# Reading a nanobody interface, one substitution at a time

The target is the TRASH transcription regulator C-terminal archaeal domain-containing protein from Planctomycetota, and the binder is a nanobody; residues are numbered sequentially along each chain as shown.

Target sequence: MPPQAVAQQQTMTHQPAVASSGGVINHKLCPVMGEPLGSMGDPVPVTVGGETLFVCCRGCVKKVKADPAKYFAIARNE

Starting nanobody sequence: QVQLQESGGGLVQAGGSLRLSCAASGITLSTNNMAWYRQTPGKQRERIAIILTSGRTYYVDSVKGRFTISRDDAKNTMYLQMNSLIPEDTAVYYCNLKMKGYDDVDDFWGRGTQVTVSS

Computed backbone of the complex, before any changes:
């Protein structure tokens, strides 16, 4: 039996999930419309769960927030 | 009213080719951005190719050089030419049209067509 340390499992670094130290995803196309960012005005940032992507217009913000997993995946796999 | 109907899917051997078609009715495709997506069970639907109203095209790396998106405005039809197919291309392929409204974006989807690439 592994003798698990009594109380002093102070492994503060024991984290099952990669800490979400969110960042700005580097991408050039709107993940919703496919338009080059900047072609329809200033890109609009959308932050979900500590990560940020950009969309080409405000109408795309709702789409990202309704299905973040889909659009963040599209932005990463551009 | 708006309908998208895919065709051209099926079974093909690795190295082979298929051409998918997406016929649109109730809307003009050349004035809207359109895309092909694909999905395997348990994964998010992946946008693999897009054609903008300008005619510019973009592809994800996994299909670049092998797949070509195009459209025929006279037939109101979009195509995906798929060459050098590999088993990893096996998926349901969906046609998508993105209509920009005043303050939103509407997606229209076809039913999907199965592509199966056997080794």
């Amino acid at each position: 039996m592994p003798p698990q340390a009594v109380a002093q499992q102070q492994t503060m670094t024991h984290q099952p999930a990669v800490a979400s130290s969110g960042g700005v995803i580097n991408h050039k196309l709107c993940p919703v419309m496919g338009e080059p960012l900047g072609s329809m005005g200033d890109p609009v940032p959308v932050t979900v769960g500590g990560e940020t992507l950009f969309v080409c217009c405000r109408g795309c913000v709702k789409k990202v927030k309704a299905d973040p997993a889909k659009y963040f995946a599209i932005a990463r796999n551009e | 009213q708006v309908q998208l109907q895919e065709s051209g899917g099926g079974l093909v051997q690795a190295g082979g080719s298929l051409r998918l078609s997406c016929a649109a009715s109730g809307i003009t495709l050349s004035t809207n951005n359109m895309a092909w997506y694909r999905q395997t069970p348990g994964k998010q639907r992946e946008r693999i190719a897009i054609i903008l109203t300008s005619g510019r095209t973009y592809y994800v790396d996994s299909v670049k050089g092998r797949f070509t998106i195009s459209r025929d405005d006279a037939k109101n039809t979009m195509y995906l030419q798929m060459n050098s197919l590999i088993p990893e291309d096996t998926a349901v392929y969906y046609c998508n049209l993105k209509m920009k409204g005043y303050d939103d974006v509407d997606d229209f989807w076809g039913r999907g067509t199965q592509v199966t690439v056997s080794s």

Every structure here is computed, and every statement about binding is a prediction drawn from a modelled interface, not a measurement.

## CDR3 against the V32–M33 loop

Step 1 is K100→L/D103→Y/V105→F, three substitutions in the binder's CDR3. Modelling them together suggests much poorer binding to the target. In the starting design, K100 lies against the target's M33, M40 and C57, V105 sits on V32 and M33, and D103 only grazes G59 and K62. With all three changed, the model finds no reliable placement for the binder, so the new side chains have no contacts to interpret. One possible reason is that the larger aromatic side chains at 103 and 105 fit poorly here, but the three changes come as a package and none can be singled out. The starting design remains the current lead.

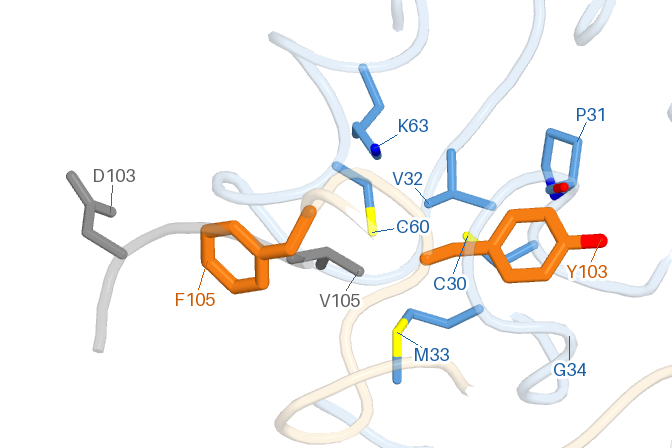
V105→F and D103→Y, laid onto the earlier design's pose, with the old side chains in gray, the new ones in orange and the target's C30, P31, V32, M33, G34, C60 and K63 in blue. In every panel, a dashed line is a polar contact in that particular model; a bond that most other predictions lack is treated as absent in the text.

Step 2 is L29→I/T31→I/K98→I, two substitutions in CDR1 and one in CDR3. With these in place, predicted binding is far stronger than for the current lead. Residues 29 and 31 have no steady contact with the target before or after. K98 starts with a hydrogen bond to the backbone of the target's V32 and also lies against V32 and M33; I98 gives up the hydrogen bond and keeps only M33. Elsewhere, the binder's Y37 now rests on K70 and I74, and Q44 hydrogen-bonds to the backbone of A69. A nonpolar isoleucine plausibly suits M33, and the added framework contacts may help too, but the gain belongs to the set of three. All three substitutions are carried forward.

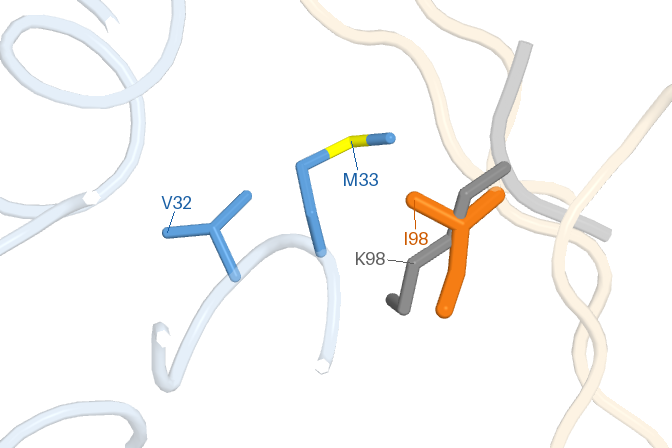
K98→I, with the target's V32 and M33.

## CDR2 and CDR3 around G34 and E35

Step 3 is L52→Y, in CDR2. Relative to the current lead, it probably binds much worse. L52 sits against the target's G34 and E35, a compact nonpolar side chain in a small space. With tyrosine there, the modelled complex no longer settles into a dependable arrangement, and the new contacts cannot be read. Tyrosine is bulkier and carries a polar hydroxyl, so a poor fit is a reasonable inference. L52 stays.

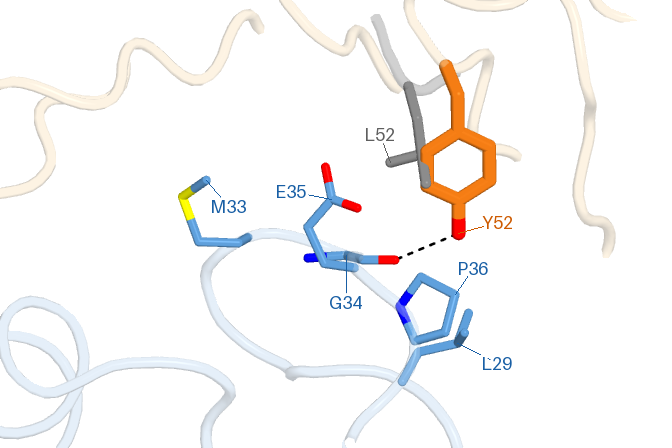
L52→Y, with the target's L29, M33, G34, E35 and P36.

Step 4 is V105→E, in CDR3. Its predicted effect on binding is strongly negative. V105 offers a small nonpolar surface to the target's V32 and M33. Glutamate puts a negative charge in its place, and the binder's position on the target becomes too uncertain to interpret. The likely reason is that a charged group is a poor partner for these two nonpolar side chains. V105 stays.

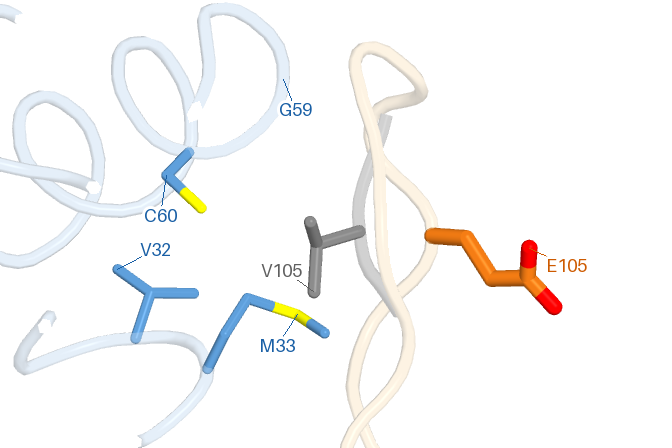
V105→E, laid onto the earlier design's pose, with the target's V32, M33, G59 and C60.

## CDR2 beside L29

Step 5 is Y58→R, in CDR2. Predicted affinity is decreased relative to the current lead. Y58 lies against the target's L29, and R58 still touches it. What is new is a salt bridge inside the binder, between R58 and the binder's own D103. The arginine's charge therefore finds its partner within the nanobody and not on the target, while the aromatic ring beside L29 is gone; that loss may account for the decline. Y58 stays.

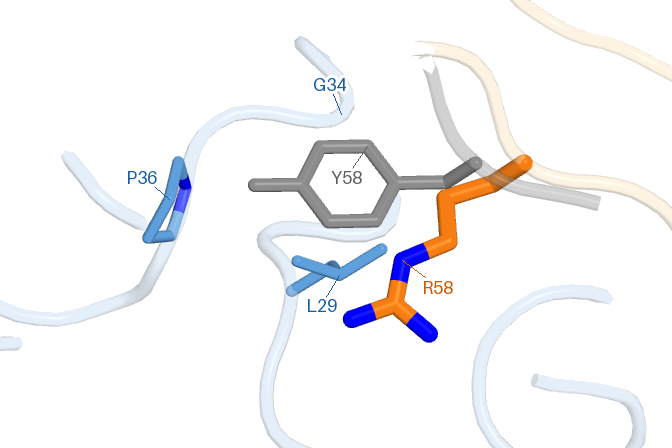
Y58→R, with the target's L29, G34 and P36.

Step 6 is Y58→P/I98→T/D104→T, one substitution in CDR2 and two in CDR3. Modelling this combination suggests poorer binding to the target. At all three positions the listed contacts survive: P58 on L29, T98 on M33, and T104 lightly against G59. The differences lie elsewhere. R47 gains a hydrogen bond to the backbone of C30 and a contact with P31, and Q44 moves onto A73. In exchange, Y37 loses K70, Q44 loses its hydrogen bond to the backbone of A69, and D107 loses a salt bridge with K70. Losing that charge pairing may matter, though the model does not show which substitution is responsible. The lead is unchanged.

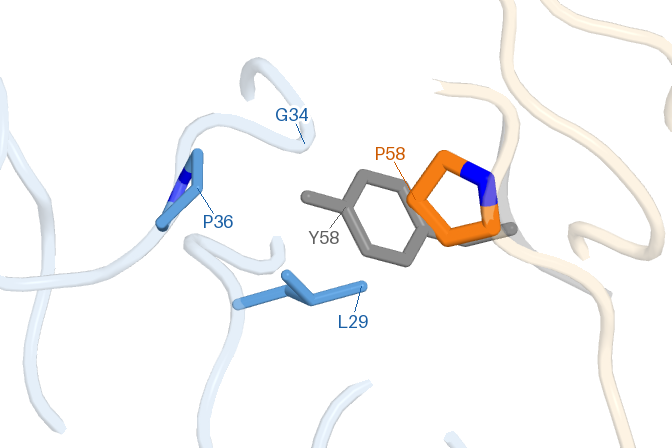
Y58→P, with the target's L29, G34 and P36.

Step 7 is S54→G, also in CDR2. With it in place, predicted binding is stronger than for the current lead. Neither serine nor glycine at 54 has a steady contact with the target, and no other contact change is seen. The contacts do not explain this result, so it is best taken as an observation without a mechanism. G54 joins the lead.

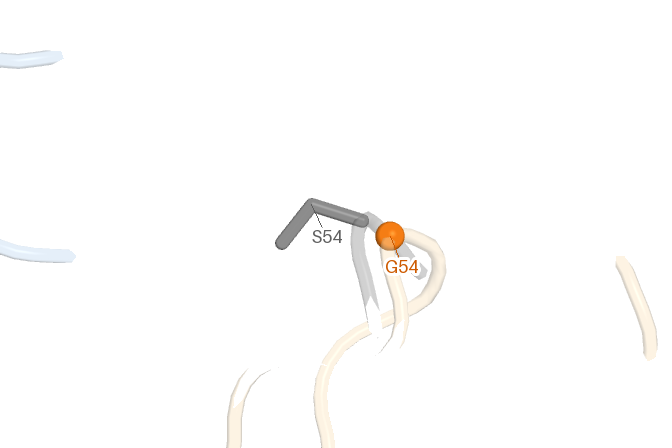
S54→G, where no target residue is close enough to be drawn.

## The middle of CDR3 and its neighbours

Step 8 is I98→S, in CDR3. Relative to the current lead, it probably binds much worse. I98 rests on the target's M33; S98 makes only slight contact with V32 and M33. Several other contacts shift as well: Y37 loses K70, L52 loses G34, and Q44 trades its hydrogen bond to the backbone of A69 for contacts with A69 and A73. R47 gains a hydrogen bond to the backbone of C30, but this does not rescue the prediction. Serine is small and polar, so it likely covers M33 less well than isoleucine does. I98 stays.

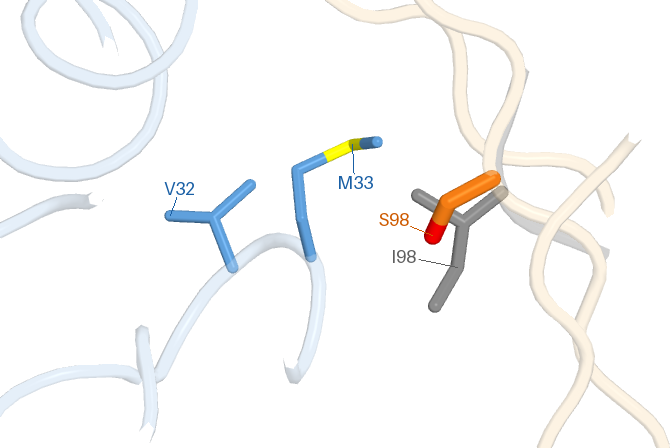
I98→S, with the target's V32 and M33.

Step 9 is M99→R, the next residue along. Its predicted effect on binding is neutral. Neither methionine nor arginine has a steady contact with the target here, which fits the lack of change. D107 does pick up a hydrogen bond to the target's Y71 in this model, but no predicted gain comes with it. M99 stays.

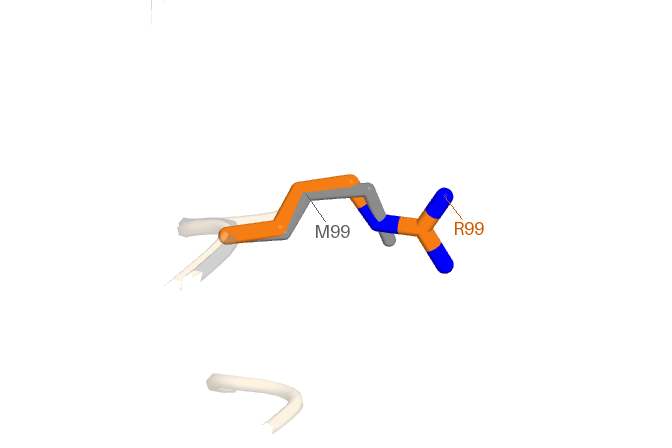
M99→R, where no target residue is close enough to be drawn.

Step 10 is D104→K, further along CDR3. Predicted affinity is matched to the current lead. Both side chains touch only the edge of the target's G59. Even a reversal of charge makes little difference, which suggests that this position carries little of the interface. D104 stays.

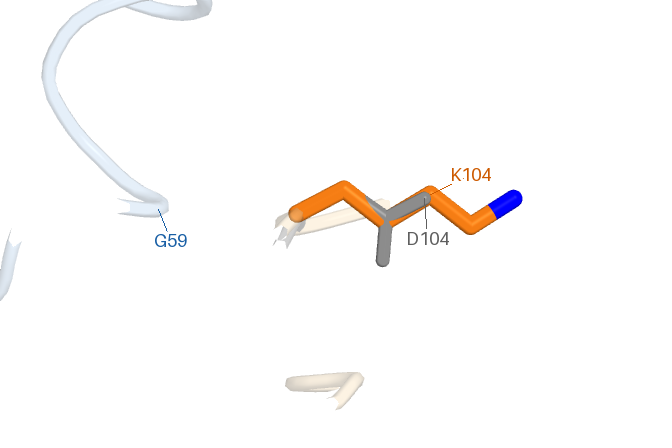
D104→K, with the target's G59.

Step 11 is Y58→G, back in CDR2. Modelling it suggests poorer binding to the target. Glycine has no side chain to lay against L29, and that contact disappears; Y37 also loses I74. Arginine and proline at this position, the latter in a combination, keep a contact with L29 and are still predicted to be worse. Touching L29 is therefore not enough, and the tyrosine ring itself may be what matters. Y58 stays.

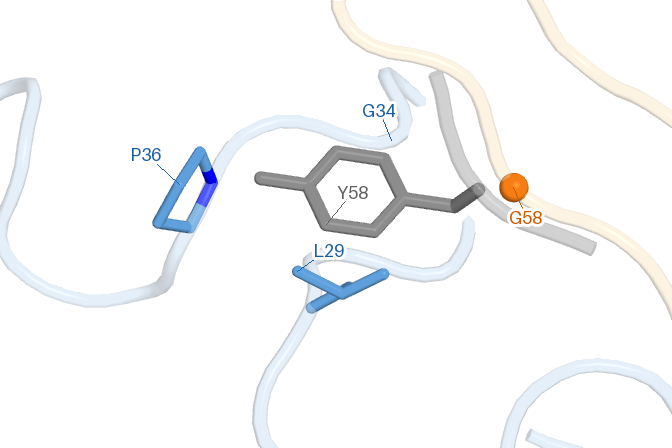
Y58→G, with the target's L29, G34 and P36.

## CDR1, CDR3 and the lysine-bearing helices

Step 12 is D107→T, near the end of CDR3. With it in place, predicted binding is far weaker than for the current lead. D107 forms salt bridges with two target lysines, K63 and K70. T107 manages a hydrogen bond to K63 alone. Y37 also loses K70, and Q44 loses its hydrogen bond to the backbone of A69, while R47 gains P31. Threonine is uncharged, so the loss of charge pairing with the lysines is the likely reason. D107 stays.

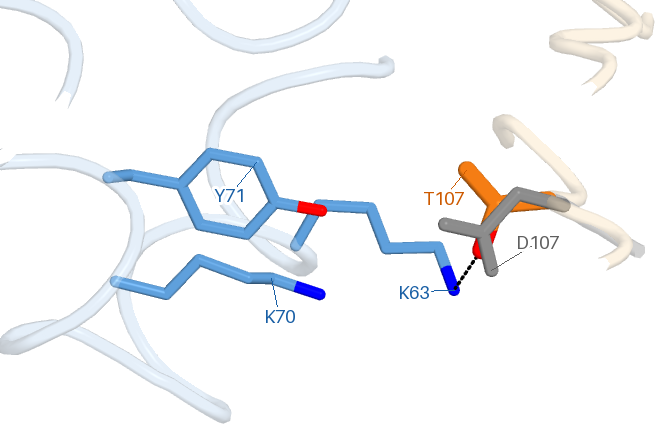
D107→T, with the target's K63, K70 and Y71.

Step 13 is N33→L/L52→K/D104→G, with one substitution in each CDR. Relative to the current lead, this combination probably binds much worse. N33 hydrogen-bonds to E35 and to the backbone of M33, L52 covers G34 and E35, and D104 barely meets G59. After the changes, no trustworthy binding arrangement emerges. Leucine cannot replace the hydrogen bonds of N33's side chain, and lysine brings charge to a nonpolar position; either could contribute, but the combination does not separate them. The lead is unchanged.

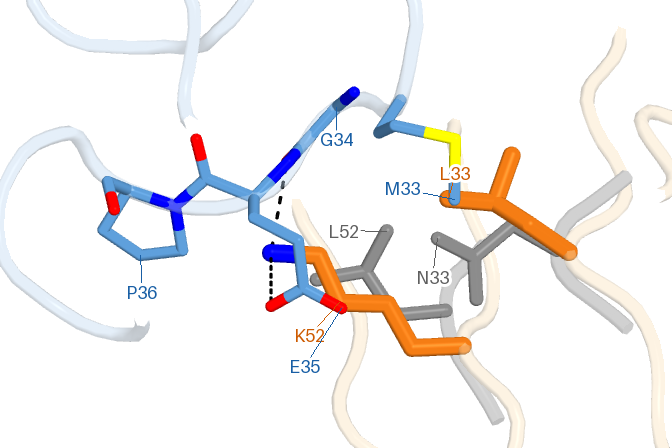
L52→K and N33→L, with the target's M33, G34, E35 and P36.

Step 14 is N33→M/D103→Q/D107→E, one substitution in CDR1 and two in CDR3. Its predicted effect on binding is strongly negative. The lead has N33's two hydrogen bonds, light contact from D103 to G59 and K62, and D107's salt bridges with K63 and K70. The model cannot place the altered binder with any confidence. Methionine lacks the polar group that serves N33, which is one plausible cause, but the result belongs to all three changes. The lead is unchanged.

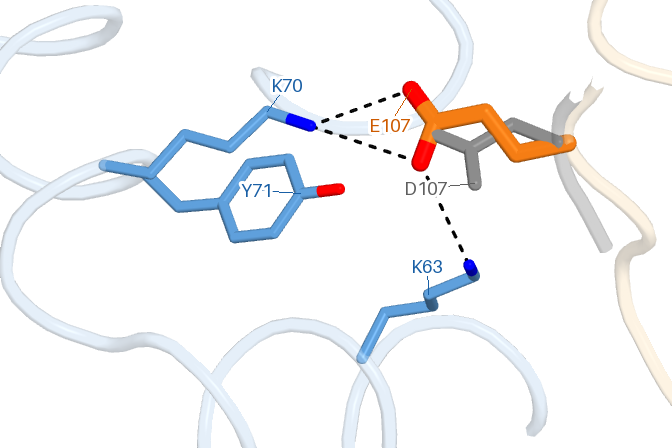
D107→E, with the target's K63, K70 and Y71.

Step 15 is V105→P, in CDR3. Predicted affinity is much decreased relative to the current lead. In the lead, V105 reaches V32, M33, G59, C60 and K63; P105 keeps only M33, G59 and C60. The whole binding pose shifts, L52 loses G34 and E35, and K100 loses M40. Proline is nonpolar but rigid, so it may disturb the shape of the loop. V105 stays.

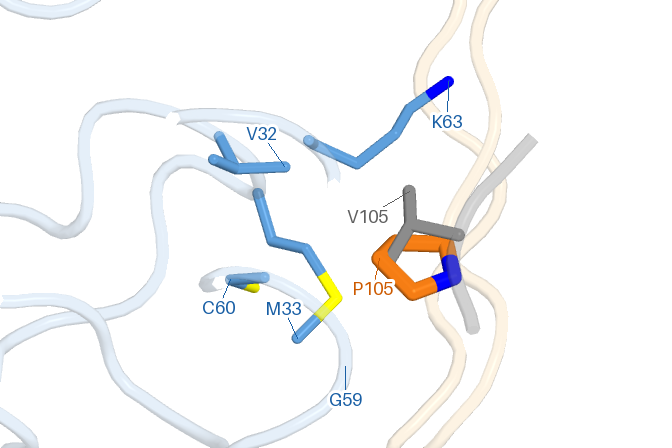
V105→P, with the target's V32, M33, G59, C60 and K63.

Step 16 is D107→N. Modelling it suggests much poorer binding to the target. Asparagine is close to aspartate in size but has no charge, and both salt bridges give way to faint contact with K63 and Y71. Y37 loses K70, Q44 loses its hydrogen bond to the backbone of A69, and L52 loses G34. New contacts, including a hydrogen bond from V105's backbone to K63, do not make up the difference. As with threonine, the missing negative charge is the likely reason. D107 stays.

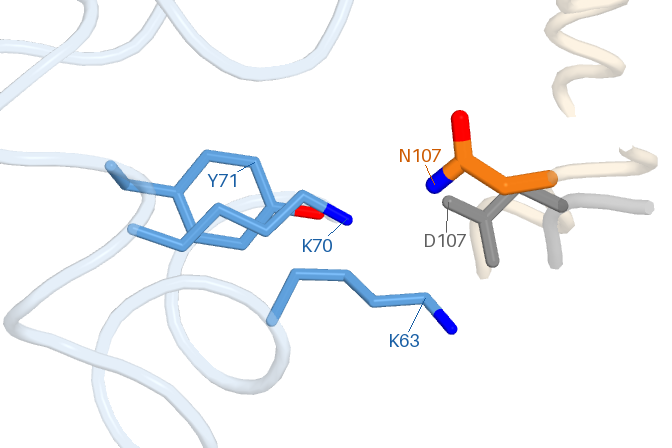
D107→N, with the target's K63, K70 and Y71.

Step 17 is D107→E. With it in place, predicted binding is stronger than for the current lead. E107 keeps the salt bridges with K63 and K70, lies against K63, and adds a hydrogen bond to Y71. Glutamate has the same charge as aspartate on a longer side chain, which may help it serve all three residues. This also shows that D107→E alone does not account for the poor prediction in step 14. E107 joins the lead.

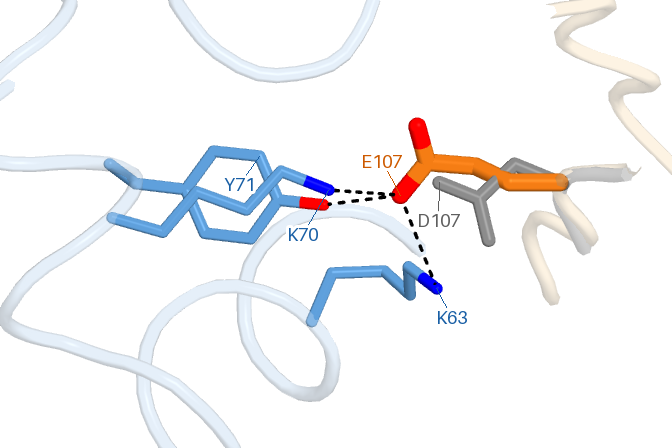
D107→E, with the target's K63, K70 and Y71.

The overall best design is therefore the starting nanobody with L29→I, T31→I, K98→I, S54→G and D107→E. It is predicted to bind far more strongly than the starting design.

Final nanobody sequence: QVQLQESGGGLVQAGGSLRLSCAASGITISINNMAWYRQTPGKQRERIAIILTGGRTYYVDSVKGRFTISRDDAKNTMYLQMNSLIPEDTAVYYCNLIMKGYDDVDEFWGRGTQVTVSS

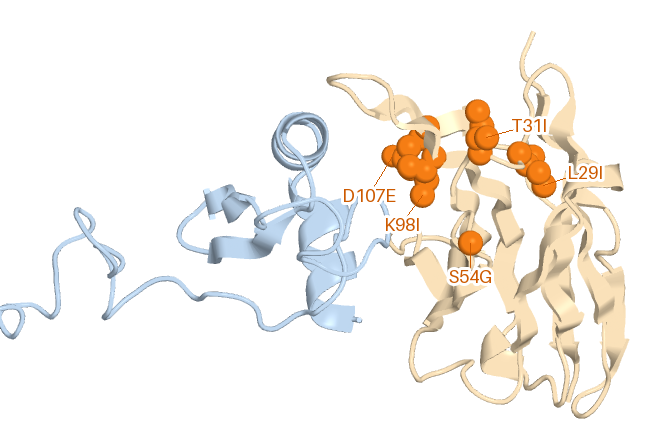
The whole final complex, with the target in pale blue, the binder in pale orange and the side chains that differ from the start as orange spheres.

## What this target wants from a binder

The predictions favor a negative charge at binder position 107, facing the target's K63 and K70. Glutamate does best, aspartate serves, and the uncharged threonine and asparagine are much worse.

Around the target's V32 and M33, they favor compact nonpolar side chains: valine at 105 and isoleucine at 98. Glutamate and proline at 105 are each strongly disfavored, and phenylalanine fails as part of a combination. Serine at 98 is much worse; threonine appears only in a combination that does worse.

In CDR2, leucine at 52 suits G34 and E35, and tyrosine there should be avoided; lysine is doubtful, having been tried only alongside other changes. Tyrosine at 58 is the best choice seen beside L29. In CDR1, N33 is worth keeping for its hydrogen bonds to E35 and the backbone of M33, although both replacements were tried only in combinations.

K100, Y37, Q44, E46 and R47 also touch the target in the final model. K100 was changed only within a combination and the other four not at all, so their importance is inferred from contacts alone. Positions 99 and 104 appear tolerant of the single changes tried. Glycine at 54 is favored for reasons the contacts do not reveal.